A nanobody against a Corynebacterium WXG100 protein

The surface covered by the binder comprised two helical stretches of the target and the loop between them, a mixture of exposed hydrophobic side chains and polar groups. The target was a WXG100 family type VII secretion protein from Corynebacterium sp. 13CS0277, or possibly one domain of it, and the binder was a 115-residue nanobody. All structures and binding effects described here were predicted by computation, and none was measured.

Target sequence: MKLDHSLQITSTTTELHRIAHEIGTQLWCDVKRLQHGRLPEDGDTLNELHAKWQEANAMLRDLGREARADGASVEDISDTIANAPIS

Starting nanobody: QVQLVESGGGLVQAGGSLRLSCAASGFTSRITLIAWYRQAPGKEREWVAAILLFFGIIKYADSVKGRFTISRDNAKNTVYLQMNSLKPEDTAVYYCYVNSSRHYWGQGTQVTVSA

Predicted starting complex, target first:
């Protein structure tokens, strides 16, 4: 796989990990608020994170398509995603 | 206009079952969480069950685990609370709650469990 595709897929996958962690943190906080008889936060933060998550997934799909068009195998793309740093 | 309409409350003997419904309409922002709360006379409102919609995570208060089931019909924009093995301690007004850009409450439905 060309270096440009590898770096772009890695960077986008790392951003997806960051967004998923933020979503998980917000969901955990809402569960704790429910358990203590409190209301969750309003949904604005989760709605913003949902939009960012959808956008990053769409970008990753586009990058994968471009890499395949340039001759990358599915296995190379899958390995690149699996090995992306978790930040 | 946002509306939450609960139904399905009533009088039932201990050990019995009821199914509550909450029909949600008029929302312009994404719904992030749907829950049931209840309030018995002279007590503070307490949380019963929730669906956190982003990943479909379902959580229950310890007092109702294994007896109550929350579910959602996405096509009808309706949430349900199936209440089995009801106890007199479950007697309360049950409120539907929806979180979106704001907190929304239904008017409540009375559930009375006789010994």
């Amino acid at each position: 796989m060309k270096l440009d595709h590898s770096l772009q897929i890695t960077s986008t996958t790392t951003e997806l990990h960051r967004i998923a962690h933020e979503i998980g943190t917000q969901l955990w906080c809402d569960v704790k608020r429910l358990q203590h008889g409190r209301l969750p936060e309003d949904g604005d933060t989760l709605n913003e994170l949902h939009a960012k998550w959808q956008e990053a997934n769409a970008m990753l799909r586009d990058l994968g398509r471009e890499a395949r068009a340039d001759g990358a195998s599915v296995e190379d793309i899958s390995d690149t995603i699996a090995n992306a740093p978790i930040s | 206009q946002v509306q939450l309409v609960e139904s399905g409350g009533g009088l039932v003997q201990a050990g019995g079952s009821l199914r509550l419904s909450c029909a949600a309409s008029g929302f312009t922002s994404r719904i992030t969480l749907i829950a049931w709360y209840r309030q018995a006379p002279g007590k503070e409102r307490e949380w019963v069950a929730a669906i956190l919609l982003f990943f479909g995570i379902i959580k229950y208060a310890d007092s109702v685990k294994g007896r109550f089931t929350i579910s959602r019909d996405n096509a009808k924009n309706t949430v349900y609370l199936q209440m089995n093995s009801l106890k007199p301690e479950d007697t309360a007004v049950y409120y539907c709650y929806v979180n979106s850009s704001r907190h929304y409450w239904g008017q409540g439905t009375q559930v009375t469990v006789s010994a």

Residues are numbered sequentially along each chain, without an antibody numbering scheme. A script chose the substitutions, all in the binder. Each candidate was made from and compared with the reference, the best design up to that point.

1. Arg30→Tyr in CDR1 with Asn99→His in CDR3 ranked far below the starting design. Arg30 had packed against and hydrogen-bonded to target His50, while Asn99 had touched target Pro40 and Asp42 and bonded to the Glu41 backbone. The candidate could not be placed with confidence. Either new ring may have disrupted a polar attachment.

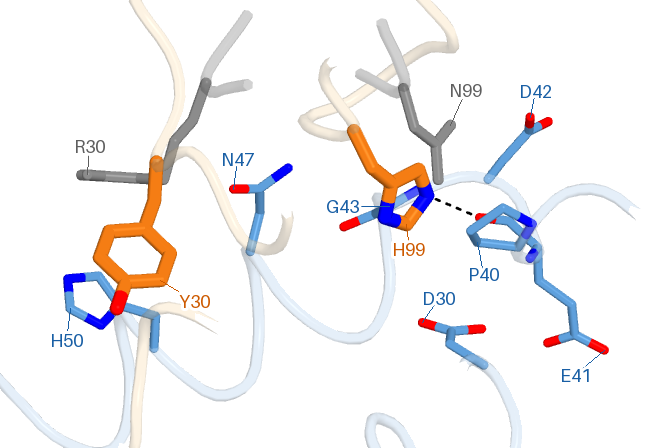
Arg30→Tyr and Asn99→His near target Asp30, Pro40 to Gly43, Asn47 and His50, with old side chains gray, new ones orange and target residues blue. In every panel, a dashed line is a polar contact in that particular model; some don't hold up in repeat predictions, and the text doesn't count them.

2. Phe55→Trp in CDR2 gave a higher predicted affinity and became the reference. Phenylalanine had rested on Ile23 and Leu27 of the target. Tryptophan kept both and reached Ala20, suggesting that the larger ring covered more of this nonpolar helix face.

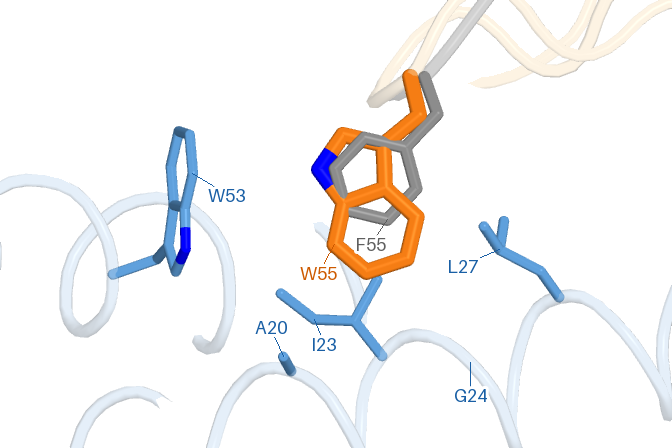
Phe55→Trp with target Ala20, Ile23, Gly24, Leu27 and Trp53.

3. Arg30→Ser with Ile57→Val in CDR2 scored far below the reference. Arg30 had lain against target Asn47 and His50, hydrogen-bonding to the latter, whereas Ile57 had only grazed target Leu27. No reliable complex emerged. Serine's short reach was a plausible cause, though it was not tested alone.

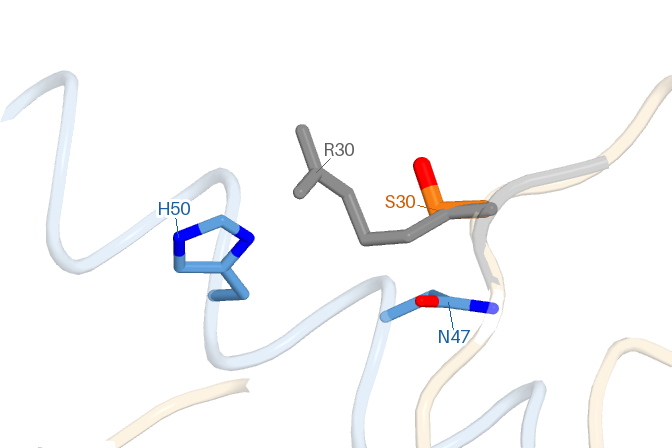
Arg30→Ser with target Asn47 and His50.

4. Leu52→Trp in CDR2 with Asn99→Arg ranked lower. Trp52 kept leucine's contacts with target Leu27 and Val31, added Leu34 and Asp30, and hydrogen-bonded to Asp30. Arg99 formed a salt bridge with that same aspartate and retained the Glu41 backbone bond, but traded Pro40 for Gly43. Elsewhere, binder Trp55 gained target Leu46 and His50, while binder Arg30 lost its packing on Asn47 and His50, and binder Thr32 left Gly43. The bulkier pair may have shifted the nanobody at a cost the new bonds did not repay.

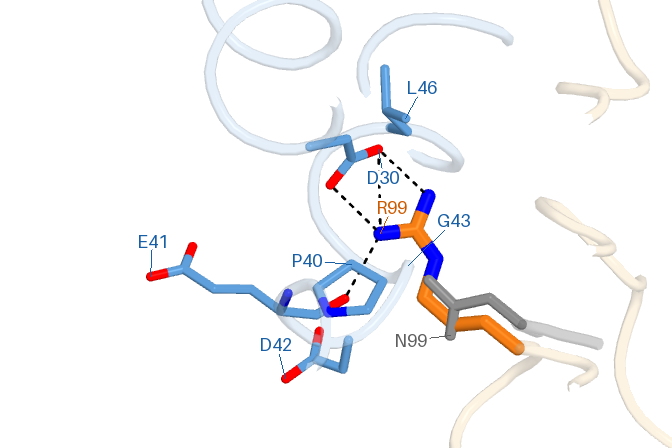
Asn99→Arg with target Asp30, Pro40 to Gly43 and Leu46.

5. Arg30→Ser with Tyr97→Lys in CDR3 fell far below the reference, with no dependable binding position. Besides shortening residue 30, the pair replaced a ring lying on target Leu39 and Pro40 with a charged chain, probably a poor partner for those nonpolar residues. Their separate costs were unknown.

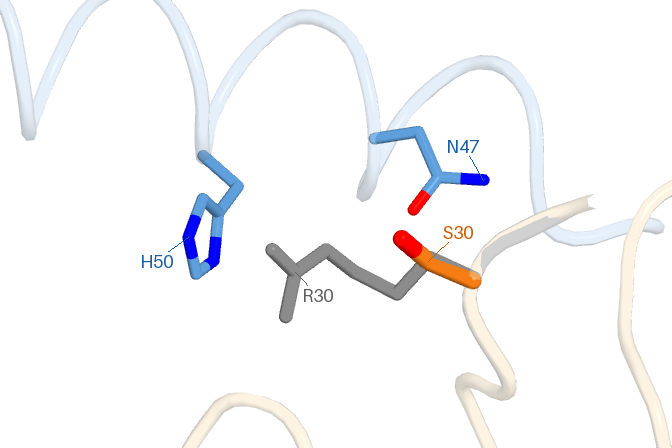
Arg30→Ser, overlaid on the earlier design's pose, with target Asn47 and His50.

6. Phe54→Val in CDR2 ranked higher and was carried forward. Phenylalanine had contacted target Ile23, His50 and Trp53; valine sat against Leu46 and His50. In the new reference, the neighbouring binder Trp55 also touched target Trp53. A smaller hydrophobic residue may have let the two neighbours share the space between the helices more comfortably.

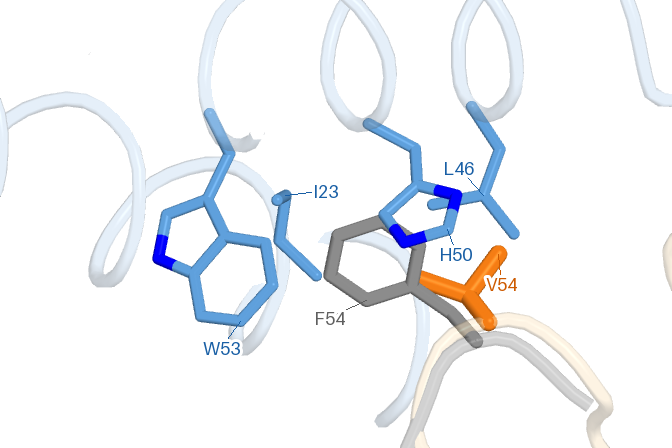
Phe54→Val with target Ile23, Leu46, His50 and Trp53.

7. Leu52→Ile with Ser101→Thr in CDR3 scored far lower, and its placement was uncertain. Leu52 had packed on target Leu27 and Val31, while Ser101 had merely brushed target Asp42, Gly43 and Asp44. Both substitutions introduced branching next to the backbone, which can constrain a loop, but the contacts did not explain so large a loss.

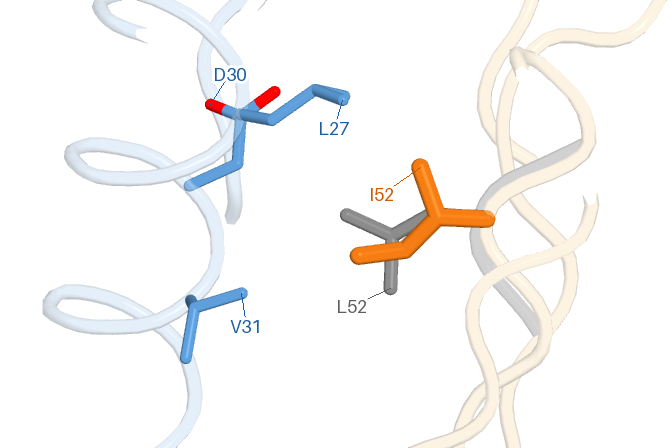
Leu52→Ile with target Leu27, Asp30 and Val31.

8. Leu33→Thr in CDR1 left predicted affinity about the same, and the reference kept leucine. Both side chains packed on target Pro40, so threonine's methyl-bearing branch appeared sufficient for this contact.

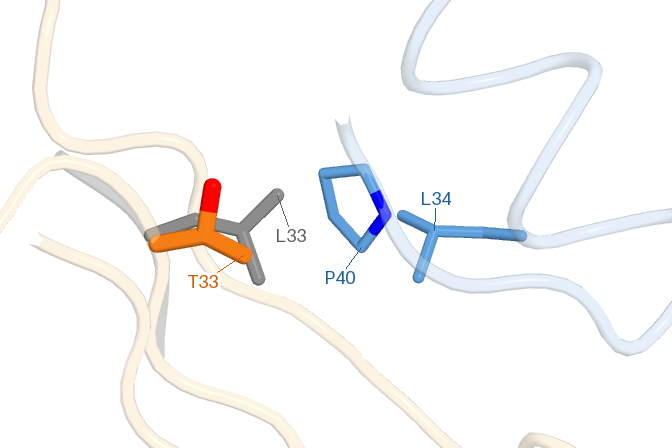
Leu33→Thr with target Leu34 and Pro40.

9. Leu33→Ala lowered predicted affinity. Alanine made no consistent contact with the target, giving up Pro40. Binder Leu52 also lost target Val31, and binder Asn99 lost Pro40. Given that threonine was tolerated, position 33 seemed to need some bulk to reach the proline and support nearby contacts.

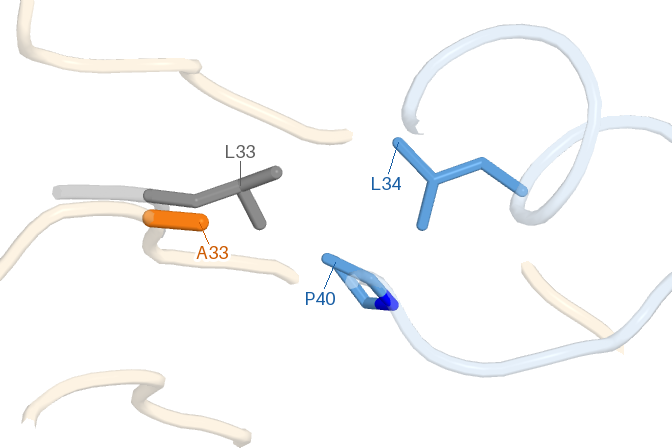
Leu33→Ala with target Leu34 and Pro40.

10. Val54→Leu with Trp55→Phe ranked far lower, and no trustworthy complex was modelled. Val54 had touched target Leu46 and His50, and Trp55 had spanned target Ala20, Ile23, Leu27 and Trp53. Shrinking that ring was a likely contributor, since candidate 2 had favored tryptophan, but leucine's share was unresolved.

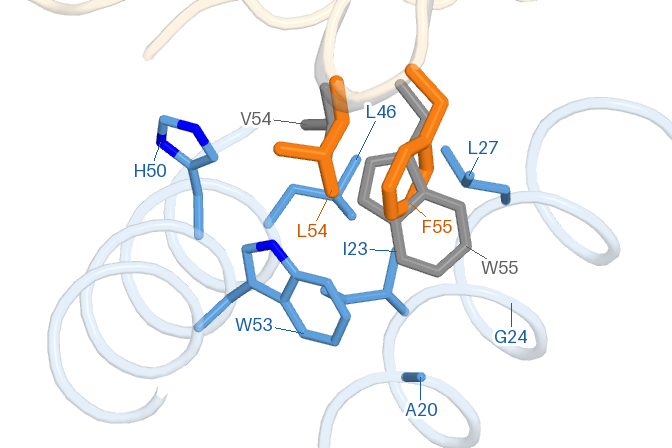
Val54→Leu and Trp55→Phe with target Ala20, Ile23, Gly24, Leu27, Leu46, His50 and Trp53.

11. Trp55→Phe with Asn99→Gln scored far below the reference and yielded no secure pose. Glutamine preserved the amide but lengthened it by one carbon, which could have spoiled the bond to the target's Glu41 backbone. The smaller ring at 55 may equally have been responsible.

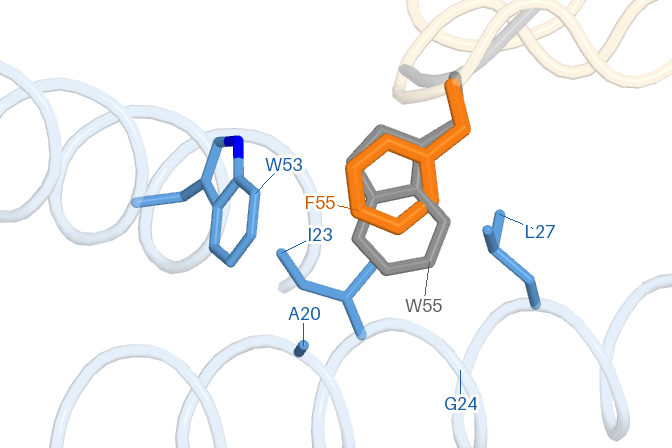
Trp55→Phe with target Ala20, Ile23, Gly24, Leu27 and Trp53.

12. Thr32→Asn in CDR1 with Trp55→Phe ranked far lower, again without a reliable placement. Thr32 had packed on target Gly43 and Leu46, and asparagine offered a more polar surface. All three returns to Phe55 had fared badly, suggesting that tryptophan mattered alongside the smaller residue 54, although each carried a second substitution.

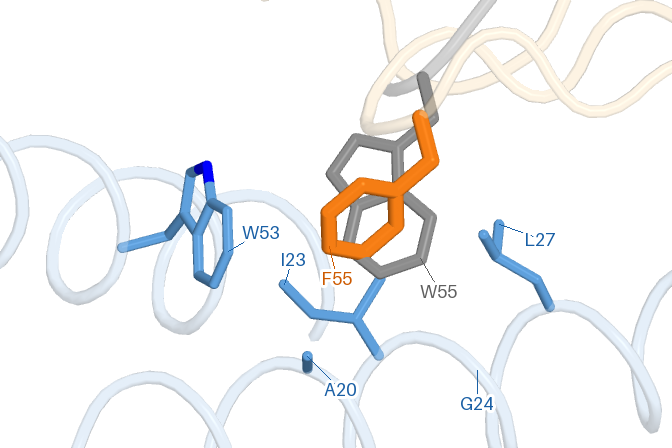
Trp55→Phe beside target Ala20, Ile23, Gly24, Leu27 and Trp53.

13. Val54→Ser gave a lower predicted affinity. Serine hydrogen-bonded to target His50 and touched Leu27, but lost valine's packing on Leu46 and His50. The polar bond apparently did not make up for the missing hydrophobic surface, so small size alone was not enough.

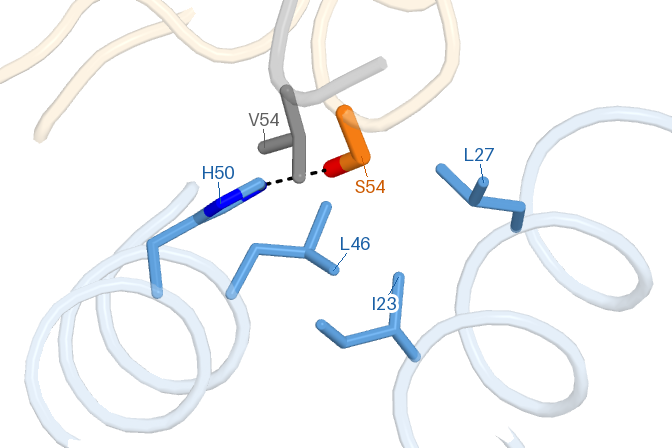
Val54→Ser with target Ile23, Leu27, Leu46 and His50.

14. Arg30→Lys with Ile57→Trp scored above the reference and replaced it. Lys30 kept a backbone hydrogen bond to target Asn47, but lost arginine's packing there and its bond to His50. Where Ile57 had scarcely reached the target, Trp57 lay across Leu27, Trp28 and Val31. This added nonpolar coverage was a plausible source of the gain, though neither substitution was isolated. The bond from residue 30 to His50 was evidently dispensable in this combination.

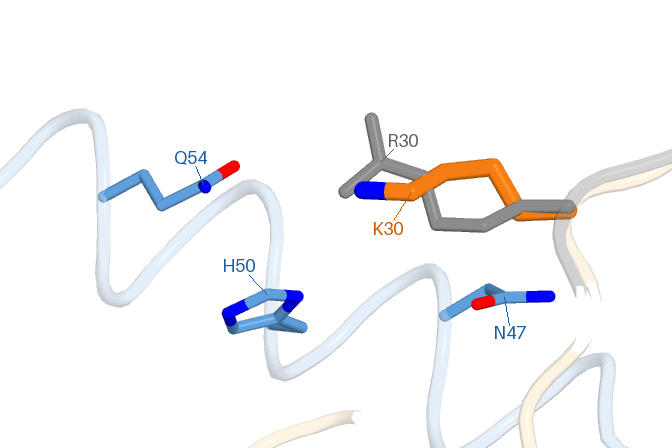
Arg30→Lys with target Asn47, His50 and Gln54.

15. Val54→Leu with Tyr97→Leu ranked about level with the reference and was not retained. Leu54 still packed on target His50, but exchanged Leu46 for Ile23 and lost a backbone bond to His50. Leu97 held target Pro40 and released Leu39. Meanwhile, binder Asn99 gained packing on target Asp42, and binder His103 packed on Pro40 and bonded to its backbone. Gains and losses may have balanced, and the tolerance of Leu54 here pointed further toward Phe55 as the problem in candidate 10.

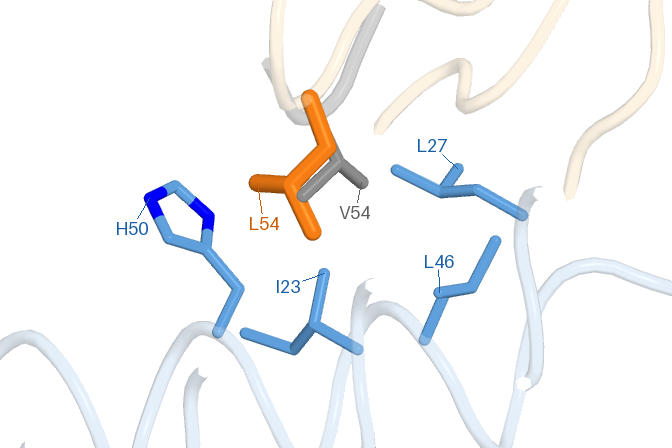
Val54→Leu with target Ile23, Leu27, Leu46 and His50.

16. Asn99→Ile scored far below the reference, leaving the binding position unresolved. Asparagine had packed on target Pro40 and hydrogen-bonded to the Glu41 backbone, a bond that isoleucine's side chain cannot make. This single substitution showed the position's sensitivity directly. Histidine, arginine and glutamine had also appeared only in lower-ranked pairs, suggesting that both the size and the polarity of asparagine suited the loop.

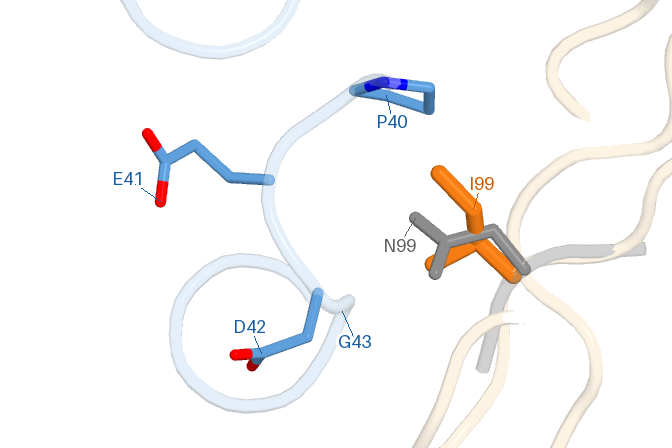
Asn99→Ile, overlaid on the earlier design's pose, with target Pro40, Glu41, Asp42 and Gly43.

17. Tyr97→Asp with His103→Ala in CDR3 ranked far lower and could not be confidently positioned. Both original rings had packed on target Leu39, with Tyr97 also covering Pro40. The pair removed much of that cover and probably brought a negative charge close to the target's acidic Glu41 and Asp42; either effect could have been costly.

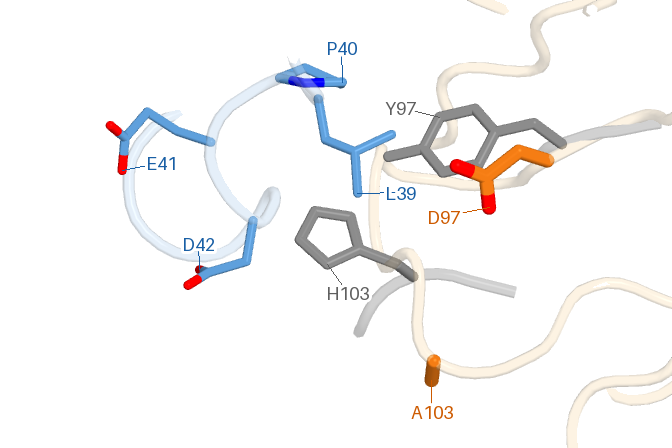
Tyr97→Asp and His103→Ala, overlaid on the earlier design's pose, with target Leu39, Pro40, Glu41 and Asp42.

18. Trp55→Leu with His103→Asn gave a much lower predicted affinity. Leu55 retained target Ile23 and Leu27 but lost Ala20, Gly24 and Trp53. Asn103 only skimmed target Leu39 and Pro40, where histidine had packed on Leu39. Coverage thus shrank on both the helices and the loop, and either loss may have contributed.

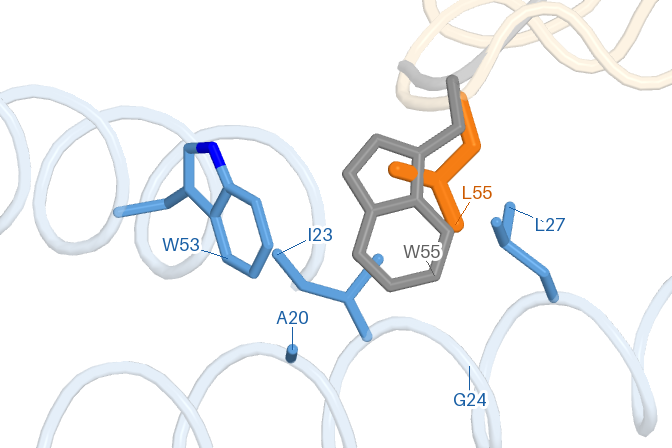
Trp55→Leu with target Ala20, Ile23, Gly24, Leu27 and Trp53.

19. Lys59→Val in CDR2 with Tyr97→Phe ranked higher and became the reference. Val59 touched target Val31 as lysine had, and Phe97 kept tyrosine's contacts with target Leu39 and Pro40. Binder His103 gained a hydrogen bond to the Pro40 backbone. Removing a charge and a hydroxyl beside nonpolar residues may have eased their burial, but the gain could not be assigned to either substitution.

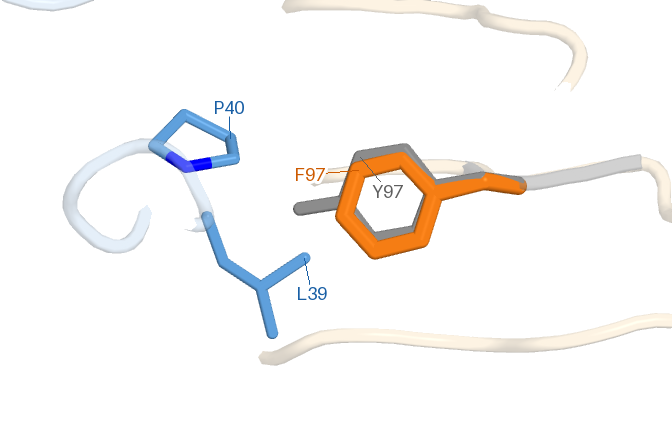
Tyr97→Phe with target Leu39 and Pro40.

Candidate 19 was the best design overall, carrying Arg30→Lys, Phe54→Val, Phe55→Trp, Ile57→Trp, Lys59→Val and Tyr97→Phe. It ranked far above the starting nanobody, although its modelled interface was only moderately confident.

Final nanobody: QVQLVESGGGLVQAGGSLRLSCAASGFTSKITLIAWYRQAPGKEREWVAAILLVWGWIVYADSVKGRFTISRDNAKNTVYLQMNSLKPEDTAVYYCFVNSSRHYWGQGTQVTVSA

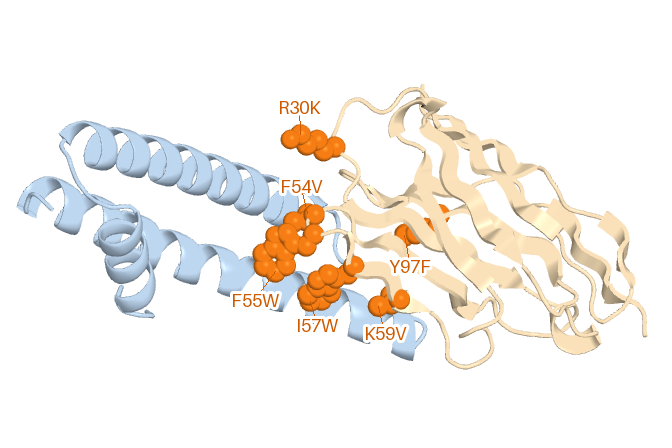
The whole final complex, with the target pale blue, the binder pale orange and side chains that differ from the start as orange spheres.

On the target's helices, the predictions favored broad hydrophobic coverage. Binder Trp55 spanned target Ala20, Ile23, Gly24, Leu27 and Trp53, and beside it a compact nonpolar residue at 54, such as valine, suited target Leu46 and His50 better than phenylalanine or serine. Binder Leu52, Trp57 and Val59 gathered around target Leu27 and Val31, with the latter two supported only by paired substitutions. Framework Trp47 extended this coverage to target Leu34 and Gln35.

On the target's loop, the predictions favored nonpolar packing combined with hydrogen bonds to the backbone. Binder Phe97 and His103, with framework Tyr37 and Trp105, covered target Leu39, while Pro40 called for leucine or threonine at binder position 33. Binder Asn99, Ser100 and His103 bonded to the backbones of target Glu41, Gly43 and Pro40, respectively. Nearby, binder Thr32 rested on target Gly43 and Leu46, and a long basic residue at binder position 30 accompanied a backbone bond to target Asn47.

The clearest substitutions to avoid, on these predictions, were isoleucine at 99, alanine at 33 and serine at 54. Paired results also argued against a smaller residue at 55 or 103, a charge at 97, serine or tyrosine at 30, and replacing Leu52. Added hydrogen bonds or a salt bridge did not raise predicted affinity in the candidates that gave up established packing to form them.